The target was phosphoglucosamine mutase from Actinomycetes, an enzyme that supplies a precursor of the bacterial cell wall. The sequence used may represent a single domain.

Target sequence: MTVLPQELINVSVADKHAVAQAVSVKQAVADAEAELGERGRVLLRPSGTEQLVRVMVEATTLEAARGTAQRIADIVAKPLS

The site spanned several strands, an adjoining loop and a helical flank, and the binder was an antibody Fv.

Starting design: VH: QVQLQQSGPRLVRPSQTLSLTCAISGDSVSNSNVAWSWIRQSPSRGLEWLGRTFYLGQWNNDYAVSVKSRITVNPDTSRNQFTLQLNSVTPEDTALYYCARASIKNGILLGLPFDYWGQGTLVTVSS VL: QSALTQPASVSGSPGQSITISCTGTSSDIGGYNLVNWYQQHPDKAPKVLLYEVSKRPSGVSSRFSGSKSGNTASLTISGLQAEDQADYHCSSDDDKDEVVFGGGTKLTVL

In silico complex, binder last:
């Protein structure tokens, strides 16, 4: 199995439940997966014990993984209105 | 068509290790869009999720707190299967054991429904 | 010990509507919109009826509907039929990265 480059960012948030279900976050994940195509993957999961959300991105290059992960993390970090 | 075929012993003695196998056809154990779980069912506790394995860049596991010290769920990519290992069993581990698949929806590992199940293996823990 | 509470049994007559409740806490049902419902006929594995509280997979009848208020989710079966006689289970994710199930409800169609 070929291991693709992966980036992980932990994002502190005020309410991990609300963030994990927010429309803006779901849209950002969907946009990222469309941009990355079949060889890319996004996984977003809230931490079980902390108010943070993990943003995991796998892509064909590390540059793409890092860029996408940071873009999603920035959206995750924004206050919900 | 996805199918999950279980195998393993039906009788295990107390203090031994319960080991079950779930063979996958119609999908890959390393499919990064799904997670693979073990769930058991008993009259006293109903359905009880035990743990899962899933692949994203590396293998990941989540385990139920109640069994975390005793459980291991391992993928086997060469045989396209995954296994349950539950150590130090007691009669309270007697149950009908299922393997199951869940699809990861929109890249978010939350609330995943179990869309395919194995046939179930009744395991009795007794002397 | 089920994390989610369901009635042990419910019953109804053909053509009626029935509702099965599933009560948890703010750490599971109350905190998420992630309730799943499963139907289980005797000697069979469970089958997904609803996910994310109210969404139906392809092939599941519109007679099955779901809702949630606070810490309680509900499955409603309208136009009750004999083949609906089965066990029904709810599940949700919780704050500990676990999947938790209800104790199950036996539906009898009279």
């Amino acid at each position: 199995m070929t291991v693709l480059p992966q980036e992980l960012i932990n994002v502190s948030v005020a309410d991990k439940h609300a963030v994990a279900q927010a429309v803006s976050v779901k849209q950002a994940v969907a946009d990222a997966e469309a941009e990355l195509g079949e060889r890319g993957r996004v996984l977003l999961r809230p931490s079980g014990t902390e108010q943070l959300v993990r943003v995991m991105v796998e892509a064909t290059t590390l540059e793409a993984a890092r860029g996408t992960a940071q873009r999603i993390a920035d959206i995750v970090a924004k206050p919900l209105s | 068509q996805v199918q999950l075929q279980q195998s393993g012993p039906r009788l295990v003695r107390p203090s031994q290790t319960l080991s079950l196998t779930c063979a996958i056809s119609g999908d890959s154990v390393s499919n990064s869009n799904v997670a693979w779980s073990w769930i058991r069912q008993s009259p006293s506790r109903g359905l009880e999720w035990l743990g899962r394995t899933f692949y994203l860049g590396q293998w990941n596991n989540d385990y139920a707190v109640s069994v975390k010290s005793r459980i291991t769920v391992n993928p086997d990519t060469s045989r396209n299967q995954f296994t349950l290992q539950l150590n130090s069993v007691t009669p309270e581990d007697t149950a009908l054991y299922y393997c199951a698949r869940a699809s990861i929806k929109n890249g978010i590992l939350l609330g995943l429904p179990f869309d395919y199940w194995g046939q179930g293996t009744l395991v009795t823990v007794s002397s | 010990q089920s994390a989610l509470t369901q009635p042990a049994s419910v019953s109804g007559s053909p053509g009626q509507s029935i509702t099965i409740s599933c009560t948890g806490t703010s750490s599971d049902i109350g905190g998420y919109n992630l309730v799943n419902w499963y139907q289980q006929h005797p000697d069979k594995a469970p089958k997904v009826l609803l996910y994310e509280v109210s969404k139906r997979p392809s092939g599941v009848s519109s007679r099955f509907s779901g809702s949630k208020s606070g810490n309680t989710a509900s499955l409603t079966i309208s136009g009750l039929q004999a083949e609906d006689q089965a066990d029904y289970h709810c599940s949700s994710d919780d704050d500990k990265d676990e999947v938790v199930f209800g104790g199950g409800t036996k539906l009898t169609v009279l």

Numbering is sequential along each chain. Antibody residues are marked heavy or light, and all others belong to the target. The structures and effects described here were predicted by a model, without measurement, and real binding may differ.

At the start, heavy G107 and heavy L109 in CDR-H3 paired their backbones with that of L44. CDR-H1 and CDR-H2 lay against the strands around R41, L43 and M56, and heavy D62 in the framework formed a salt bridge with R45. The light chain reached H17, Q21, R45 and G48.

## Variant 1: heavy N33R/L56F

Heavy N33 in CDR-H1 had hydrogen-bonded to R41, while heavy L56 in CDR-H2 rested on R41, L43 and M56. Replacing both was expected to enhance affinity greatly, and the variant became the working design.

Heavy F56 kept the leucine's partners and extended to V42, V57 and E58. Heavy R33 lay against R41 despite their like charges. Elsewhere, heavy F54 gained contact with R45 and heavy I108 with A20. Broader coverage of the strands by the aromatic ring was a plausible cause, although neither substitution was tested alone.

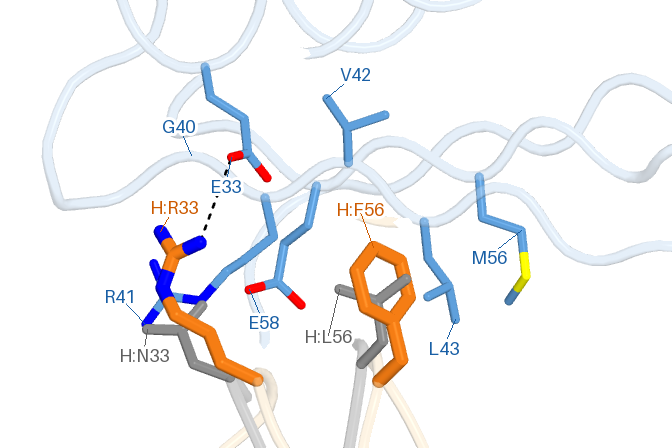
Heavy N33R/L56F, with old side chains in gray, new ones in orange, and target E33, G40, R41, V42, L43, M56 and E58 in blue. Only one of the repeated predictions is pictured each time, with dashes for its possible hydrogen bonds; the discussion ignores those that don't recur across predictions.

## Variant 2: heavy F54L and light D97N

Heavy F54 in CDR-H2 had touched L43 and R45. In the working design, light D97 in CDR-L3 formed a salt bridge with K16 and lay against G48, hydrogen-bonding to its backbone. The calculation favored the variant, and both substitutions were carried forward.

Heavy L54 only grazed L43, and light N97 hydrogen-bonded to the backbone of P46. An amide can donate a hydrogen bond to a carbonyl, which may have suited this loop, but with so much contact given up the gain was not clearly explained.

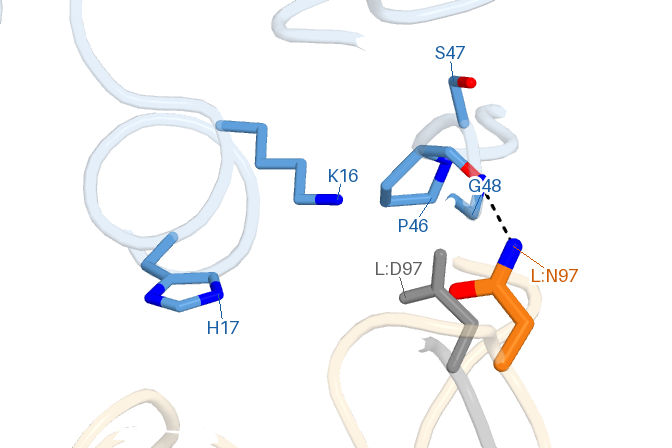
Light D97N with target K16, H17, P46, S47 and G48.

## Variant 3: heavy F56I and light Y32T

Heavy F56 had covered R41 to L43 and M56 to E58, and light Y32 in CDR-L1 had packed and hydrogen-bonded against H17. The pair was predicted to be tolerated, without advantage, and the working design stood.

Heavy I56 retained packing only on L43 and made a backbone hydrogen bond to Q6, while light T32 still touched H17. New contacts, including heavy L110 with H17 and light L34 with Q21, may have offset the loss of the rings.

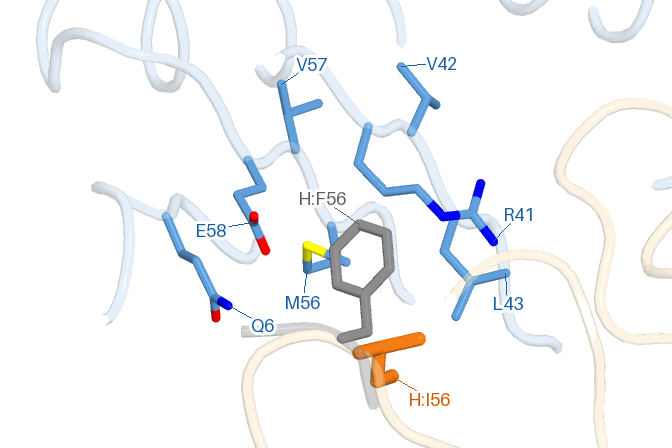
Heavy F56I with target Q6, R41, V42, L43, M56, V57 and E58.

## Variant 4: light D94N

Light D94 in CDR-L3 had no persistent contact with the target. By the model, the variant was about as likely to bind as the working design, and it was set aside. The asparagine also found no partner, suggesting that this charge mattered little to recognition.

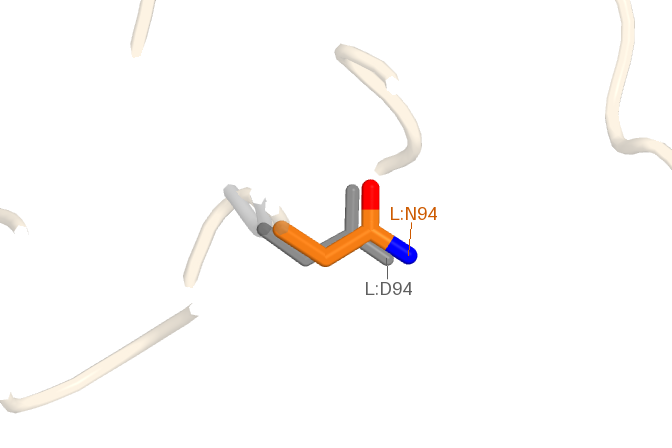
Light D94N, with no target residue near enough to be drawn.

## Variant 5: heavy S32G and light N97R

Heavy S32 in CDR-H1 had only brushed R41, while light N97 bonded to the P46 backbone. This combination was disfavored by the calculation and dropped.

Heavy G32 made a backbone hydrogen bond to R41. Light R97 rested on G48, but lost the bond to P46 and brought its positive charge close to R45 and R54, making repulsion a likely contributor. Heavy N106 also lost its contact with K26.

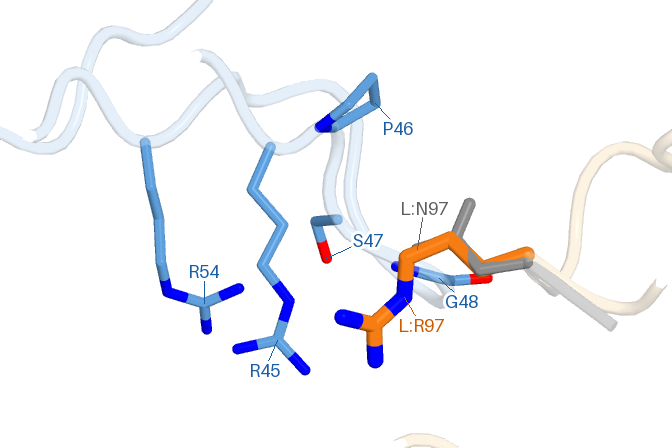
Light N97R with target R45, P46, S47, G48 and R54.

## Variant 6: heavy S32G and light N97T

The serine beside R41 again became glycine, and the asparagine bonded to P46 now became threonine. Little change in affinity was expected, so the working design was retained.

Heavy G32 repeated its backbone bond to R41, and light T97 packed against P46. Since this variant and the previous one differed only at light position 97, the comparison pointed to arginine as the earlier liability. A small neutral side chain appeared to fit better beside the target's arginines.

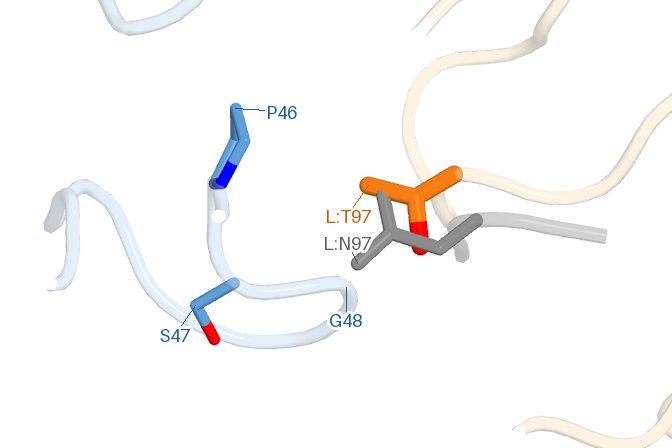
Light N97T with target P46, S47 and G48.

## Variant 7: heavy N106D/L109K

In CDR-H3, heavy N106 had touched K26, and heavy L109 had lain against R45 while pairing with the L44 backbone. The substitutions were predicted to be severely damaging and were not kept.

Heavy D106 left K26 and made only marginal contact with V29 and E33. Heavy K109 stayed against R45, now with a like charge, and lost the backbone bond. Heavy I104 came away from L43, as did heavy I108 from A20 and L44. Placing a base beside R45 and an acid near E33 probably unsettled the loop, though their shares could not be separated.

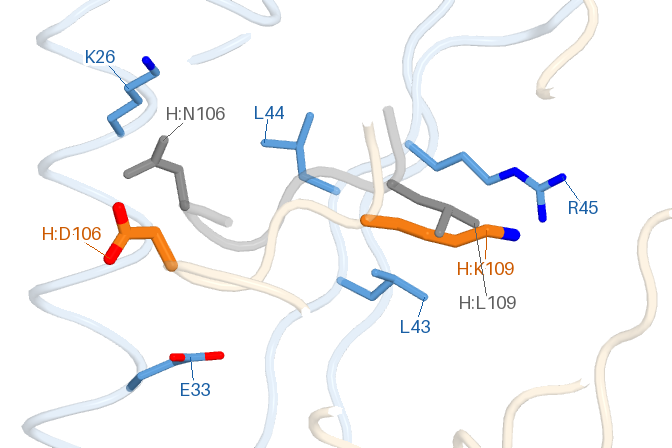
Heavy N106D/L109K with target K26, E33, L43, L44 and R45.

## Variant 8: heavy G57A and light N97T

Heavy G57 in CDR-H2 had scarcely reached Q6 and E58, and light N97 had bonded to P46. The calculation neither favored nor disfavored the pair, which was not adopted.

Heavy A57 packed against Q6 and light T97 against P46. Gains elsewhere, such as heavy L110 meeting H17, may have been balanced by the loss of CDR-L1 hydrogen bonds to H17 and Q21.

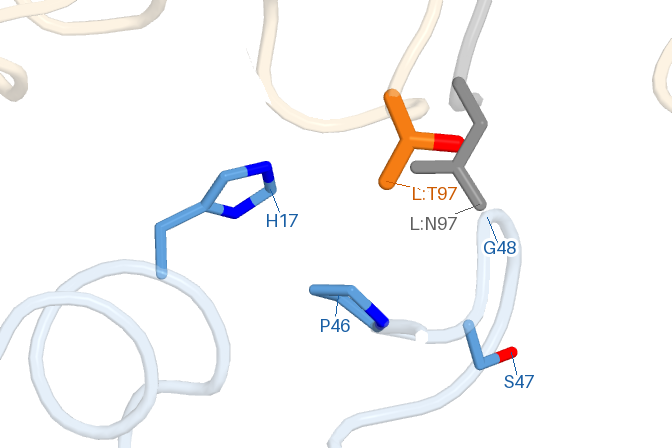
Light N97T with target H17, P46, S47 and G48.

## Variant 9: heavy A102S

Heavy A102, early in CDR-H3, had made no lasting contact with the target. Serine was predicted to be tolerated, and the working design stayed as it was. The added hydroxyl engaged no target residue, which probably accounted for its lack of effect.

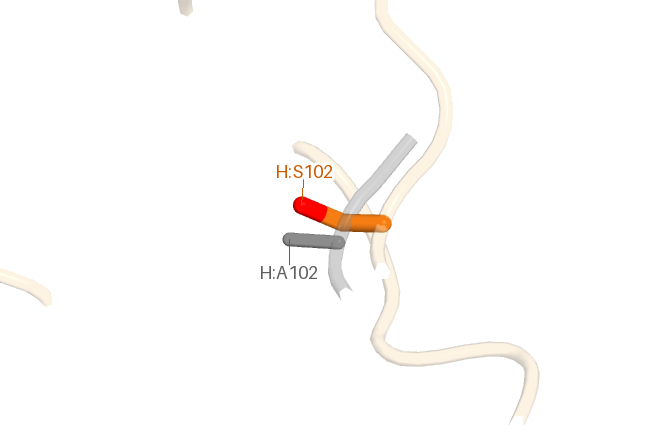
Heavy A102S, with no target residue close enough to be shown.

## Variant 10: heavy G107V

Heavy G107 had paired with L44, backbone to backbone. Valine here was expected to reduce affinity, and glycine was kept.

Heavy V107 preserved the pairing and added packing against V29 and L44. Around it, however, heavy I104 lost contact with L43, heavy N106 with K26, and heavy I108 with L44. The branched side chain seemed to prevent the rest of the loop from seating closely.

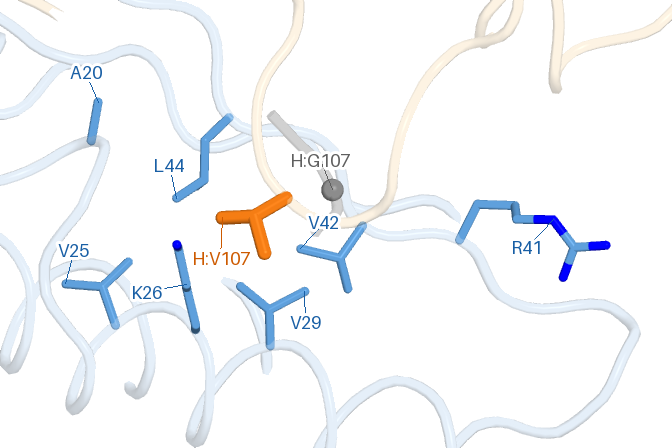
Heavy G107V with target A20, V25, K26, V29, R41, V42 and L44.

## Variant 11: light K96Y

Light K96 in CDR-L3 had made glancing contact with G48. Tyrosine left the predicted affinity essentially unchanged and was not carried forward. Its ring only skimmed K16 and G48, apparently too far out at the rim to bury useful surface.

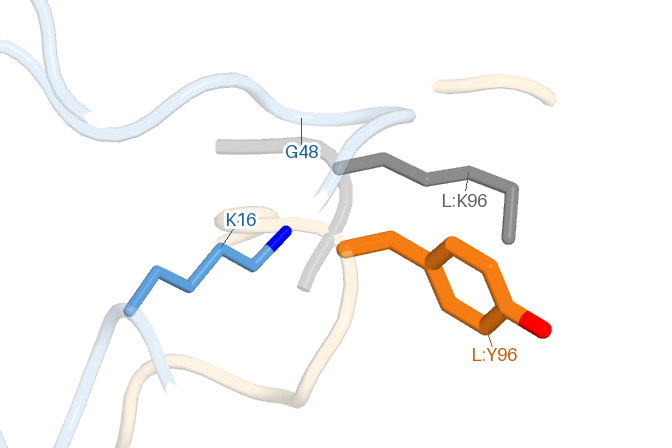
Light K96Y with target K16 and G48.

## Variant 12: heavy F56Q

Heavy F56 had bridged the strands bearing L43 and M56. With glutamine in its place, the antibody was less likely to bind, by the model, and phenylalanine remained.

Heavy Q56 touched R41, L43 and M56 and made a backbone hydrogen bond to Q6, but no longer reached V42, V57 or E58. Isoleucine had been tolerated with narrower packing, albeit alongside another substitution, so the cost may have come mainly from setting a polar amide on a hydrophobic patch.

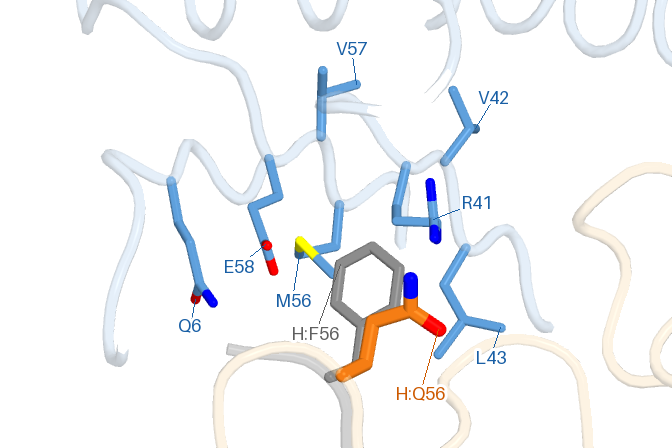
Heavy F56Q with target Q6, R41, V42, L43, M56, V57 and E58.

## Variant 13: light G31L/Y32Q

In CDR-L1, the backbone of light G31 had hydrogen-bonded to Q21, and light Y32 had engaged H17. The calculation showed no clear preference, leaving the working design in place.

Light L31 gave up the Q21 bond and packed against H17, while light Q32 hydrogen-bonded to H17 and rested on Q21. The loop thus held the same helical residues by other means, apparently an even exchange.

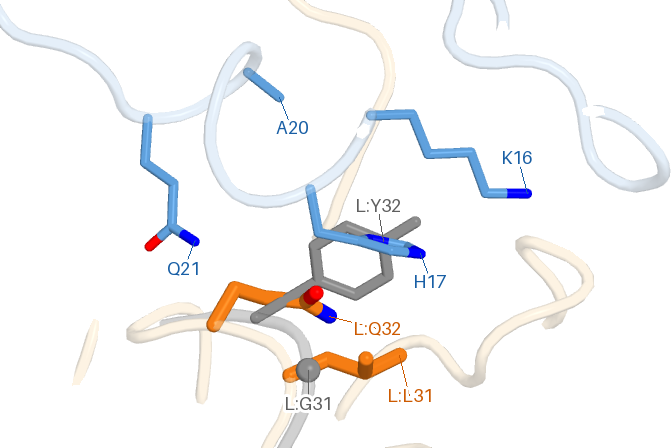
Light G31L/Y32Q with target K16, H17, A20 and Q21.

## Variant 14: heavy G57S

Heavy G57 had lain just within reach of Q6 and E58. The substitution was predicted to be neutral and was not retained.

Heavy S57 hydrogen-bonded to both residues, and heavy Y55 gained contact with M1. These additions did not explain the unchanged outcome, although exposed hydrogen bonds often do little more than replace bonds to water.

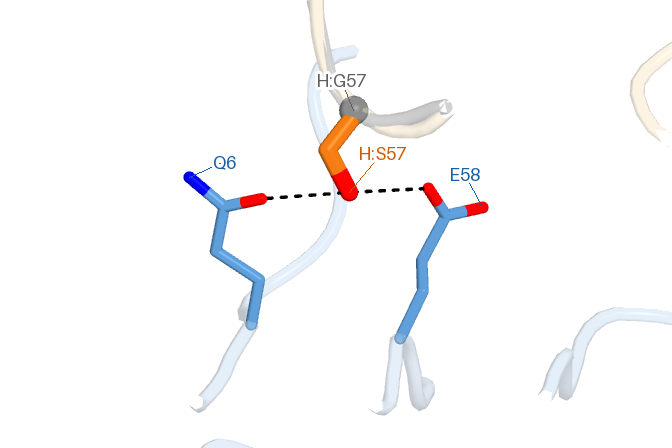
Heavy G57S with target Q6 and E58.

## Variant 15: heavy F56V/N106E

Heavy F56 had covered the patch around L43 and M56, and heavy N106 had rested on K26. Together the substitutions were expected to reduce affinity, and neither was kept.

Heavy V56 reached only L43 and M56. Heavy E106, like the earlier aspartate, left K26 for slight contact with V29 and E33. Reduced hydrophobic coverage, an acid near E33, or both could have been responsible.

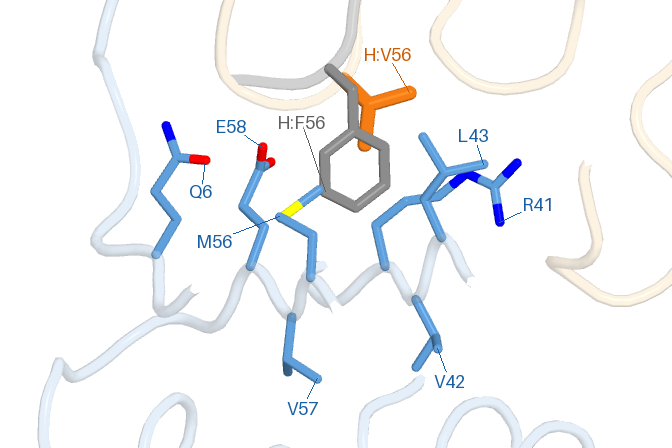
Heavy F56V with target Q6, R41, V42, L43, M56, V57 and E58.

## Variant 16: heavy N60I

Heavy N60 in CDR-H2 had no consistent partner on the target. Isoleucine was predicted to be advantageous and entered the working design.

Heavy I60 packed against R45 and M56. Heavy F56 gained a backbone hydrogen bond to Q6 and heavy I108 reached P46, while light N33 lost a backbone bond to Q21. The isoleucine probably enlarged the hydrophobic contact over the strands, using the methionine and the aliphatic stem of the arginine.

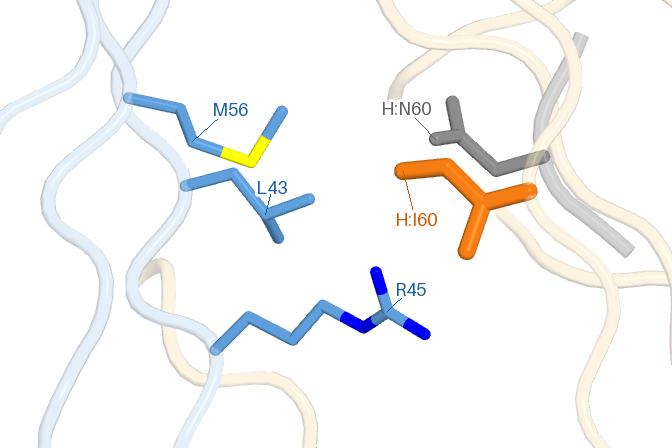
Heavy N60I with target L43, R45 and M56.

## The resulting design and the target's preferences

Variant 16 was the best overall, combining heavy N33R/F54L/L56F/N60I with light D97N. It was expected to have much higher affinity than the starting design, and its interface was modelled with confidence.

Final design: VH: QVQLQQSGPRLVRPSQTLSLTCAISGDSVSNSRVAWSWIRQSPSRGLEWLGRTLYFGQWINDYAVSVKSRITVNPDTSRNQFTLQLNSVTPEDTALYYCARASIKNGILLGLPFDYWGQGTLVTVSS VL: QSALTQPASVSGSPGQSITISCTGTSSDIGGYNLVNWYQQHPDKAPKVLLYEVSKRPSGVSSRFSGSKSGNTASLTISGLQAEDQADYHCSSDDDKNEVVFGGGTKLTVL

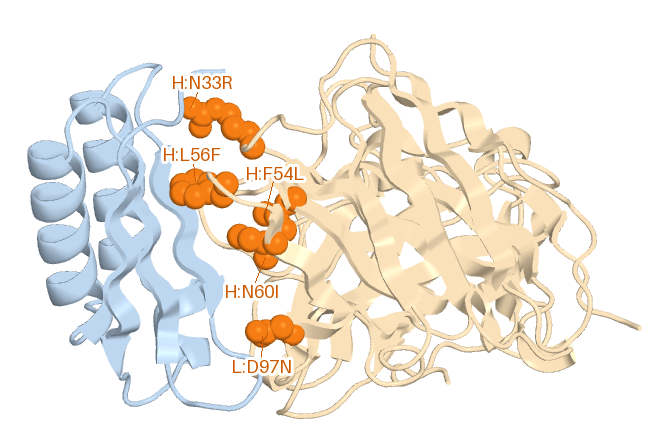
The final complex, with the target in pale blue, the antibody in pale orange and side chains that differ from the start as orange spheres.

The predictions favored hydrophobic coverage of the strands around L43 and M56, supplied by phenylalanine at heavy 56 and isoleucine at heavy 60. They also favored a closely seated CDR-H3, with glycine at heavy 107 and leucine at heavy 109 pairing with the L44 backbone, and heavy I104, heavy I108 and heavy L110 packing around them. Charged contacts bordered this core: heavy D62 formed a salt bridge with R45 and, in the final model, heavy R33 did so with target E33. Beside P46, a small neutral residue, asparagine or threonine, suited light 97.

The calculation disfavored glutamine at heavy 56, valine at heavy 107 and arginine at light 97. Lysine at heavy 109 and acids at heavy 106 also appeared best avoided, although they were tested only in combination. The substitutions tried at light 31, 32, 94 and 96 and at heavy 57 and 102 made little predicted difference. Overall, the model preferred a binder that kept the backbone pairing, covered the strands with nonpolar side chains and held positive charge away from R45.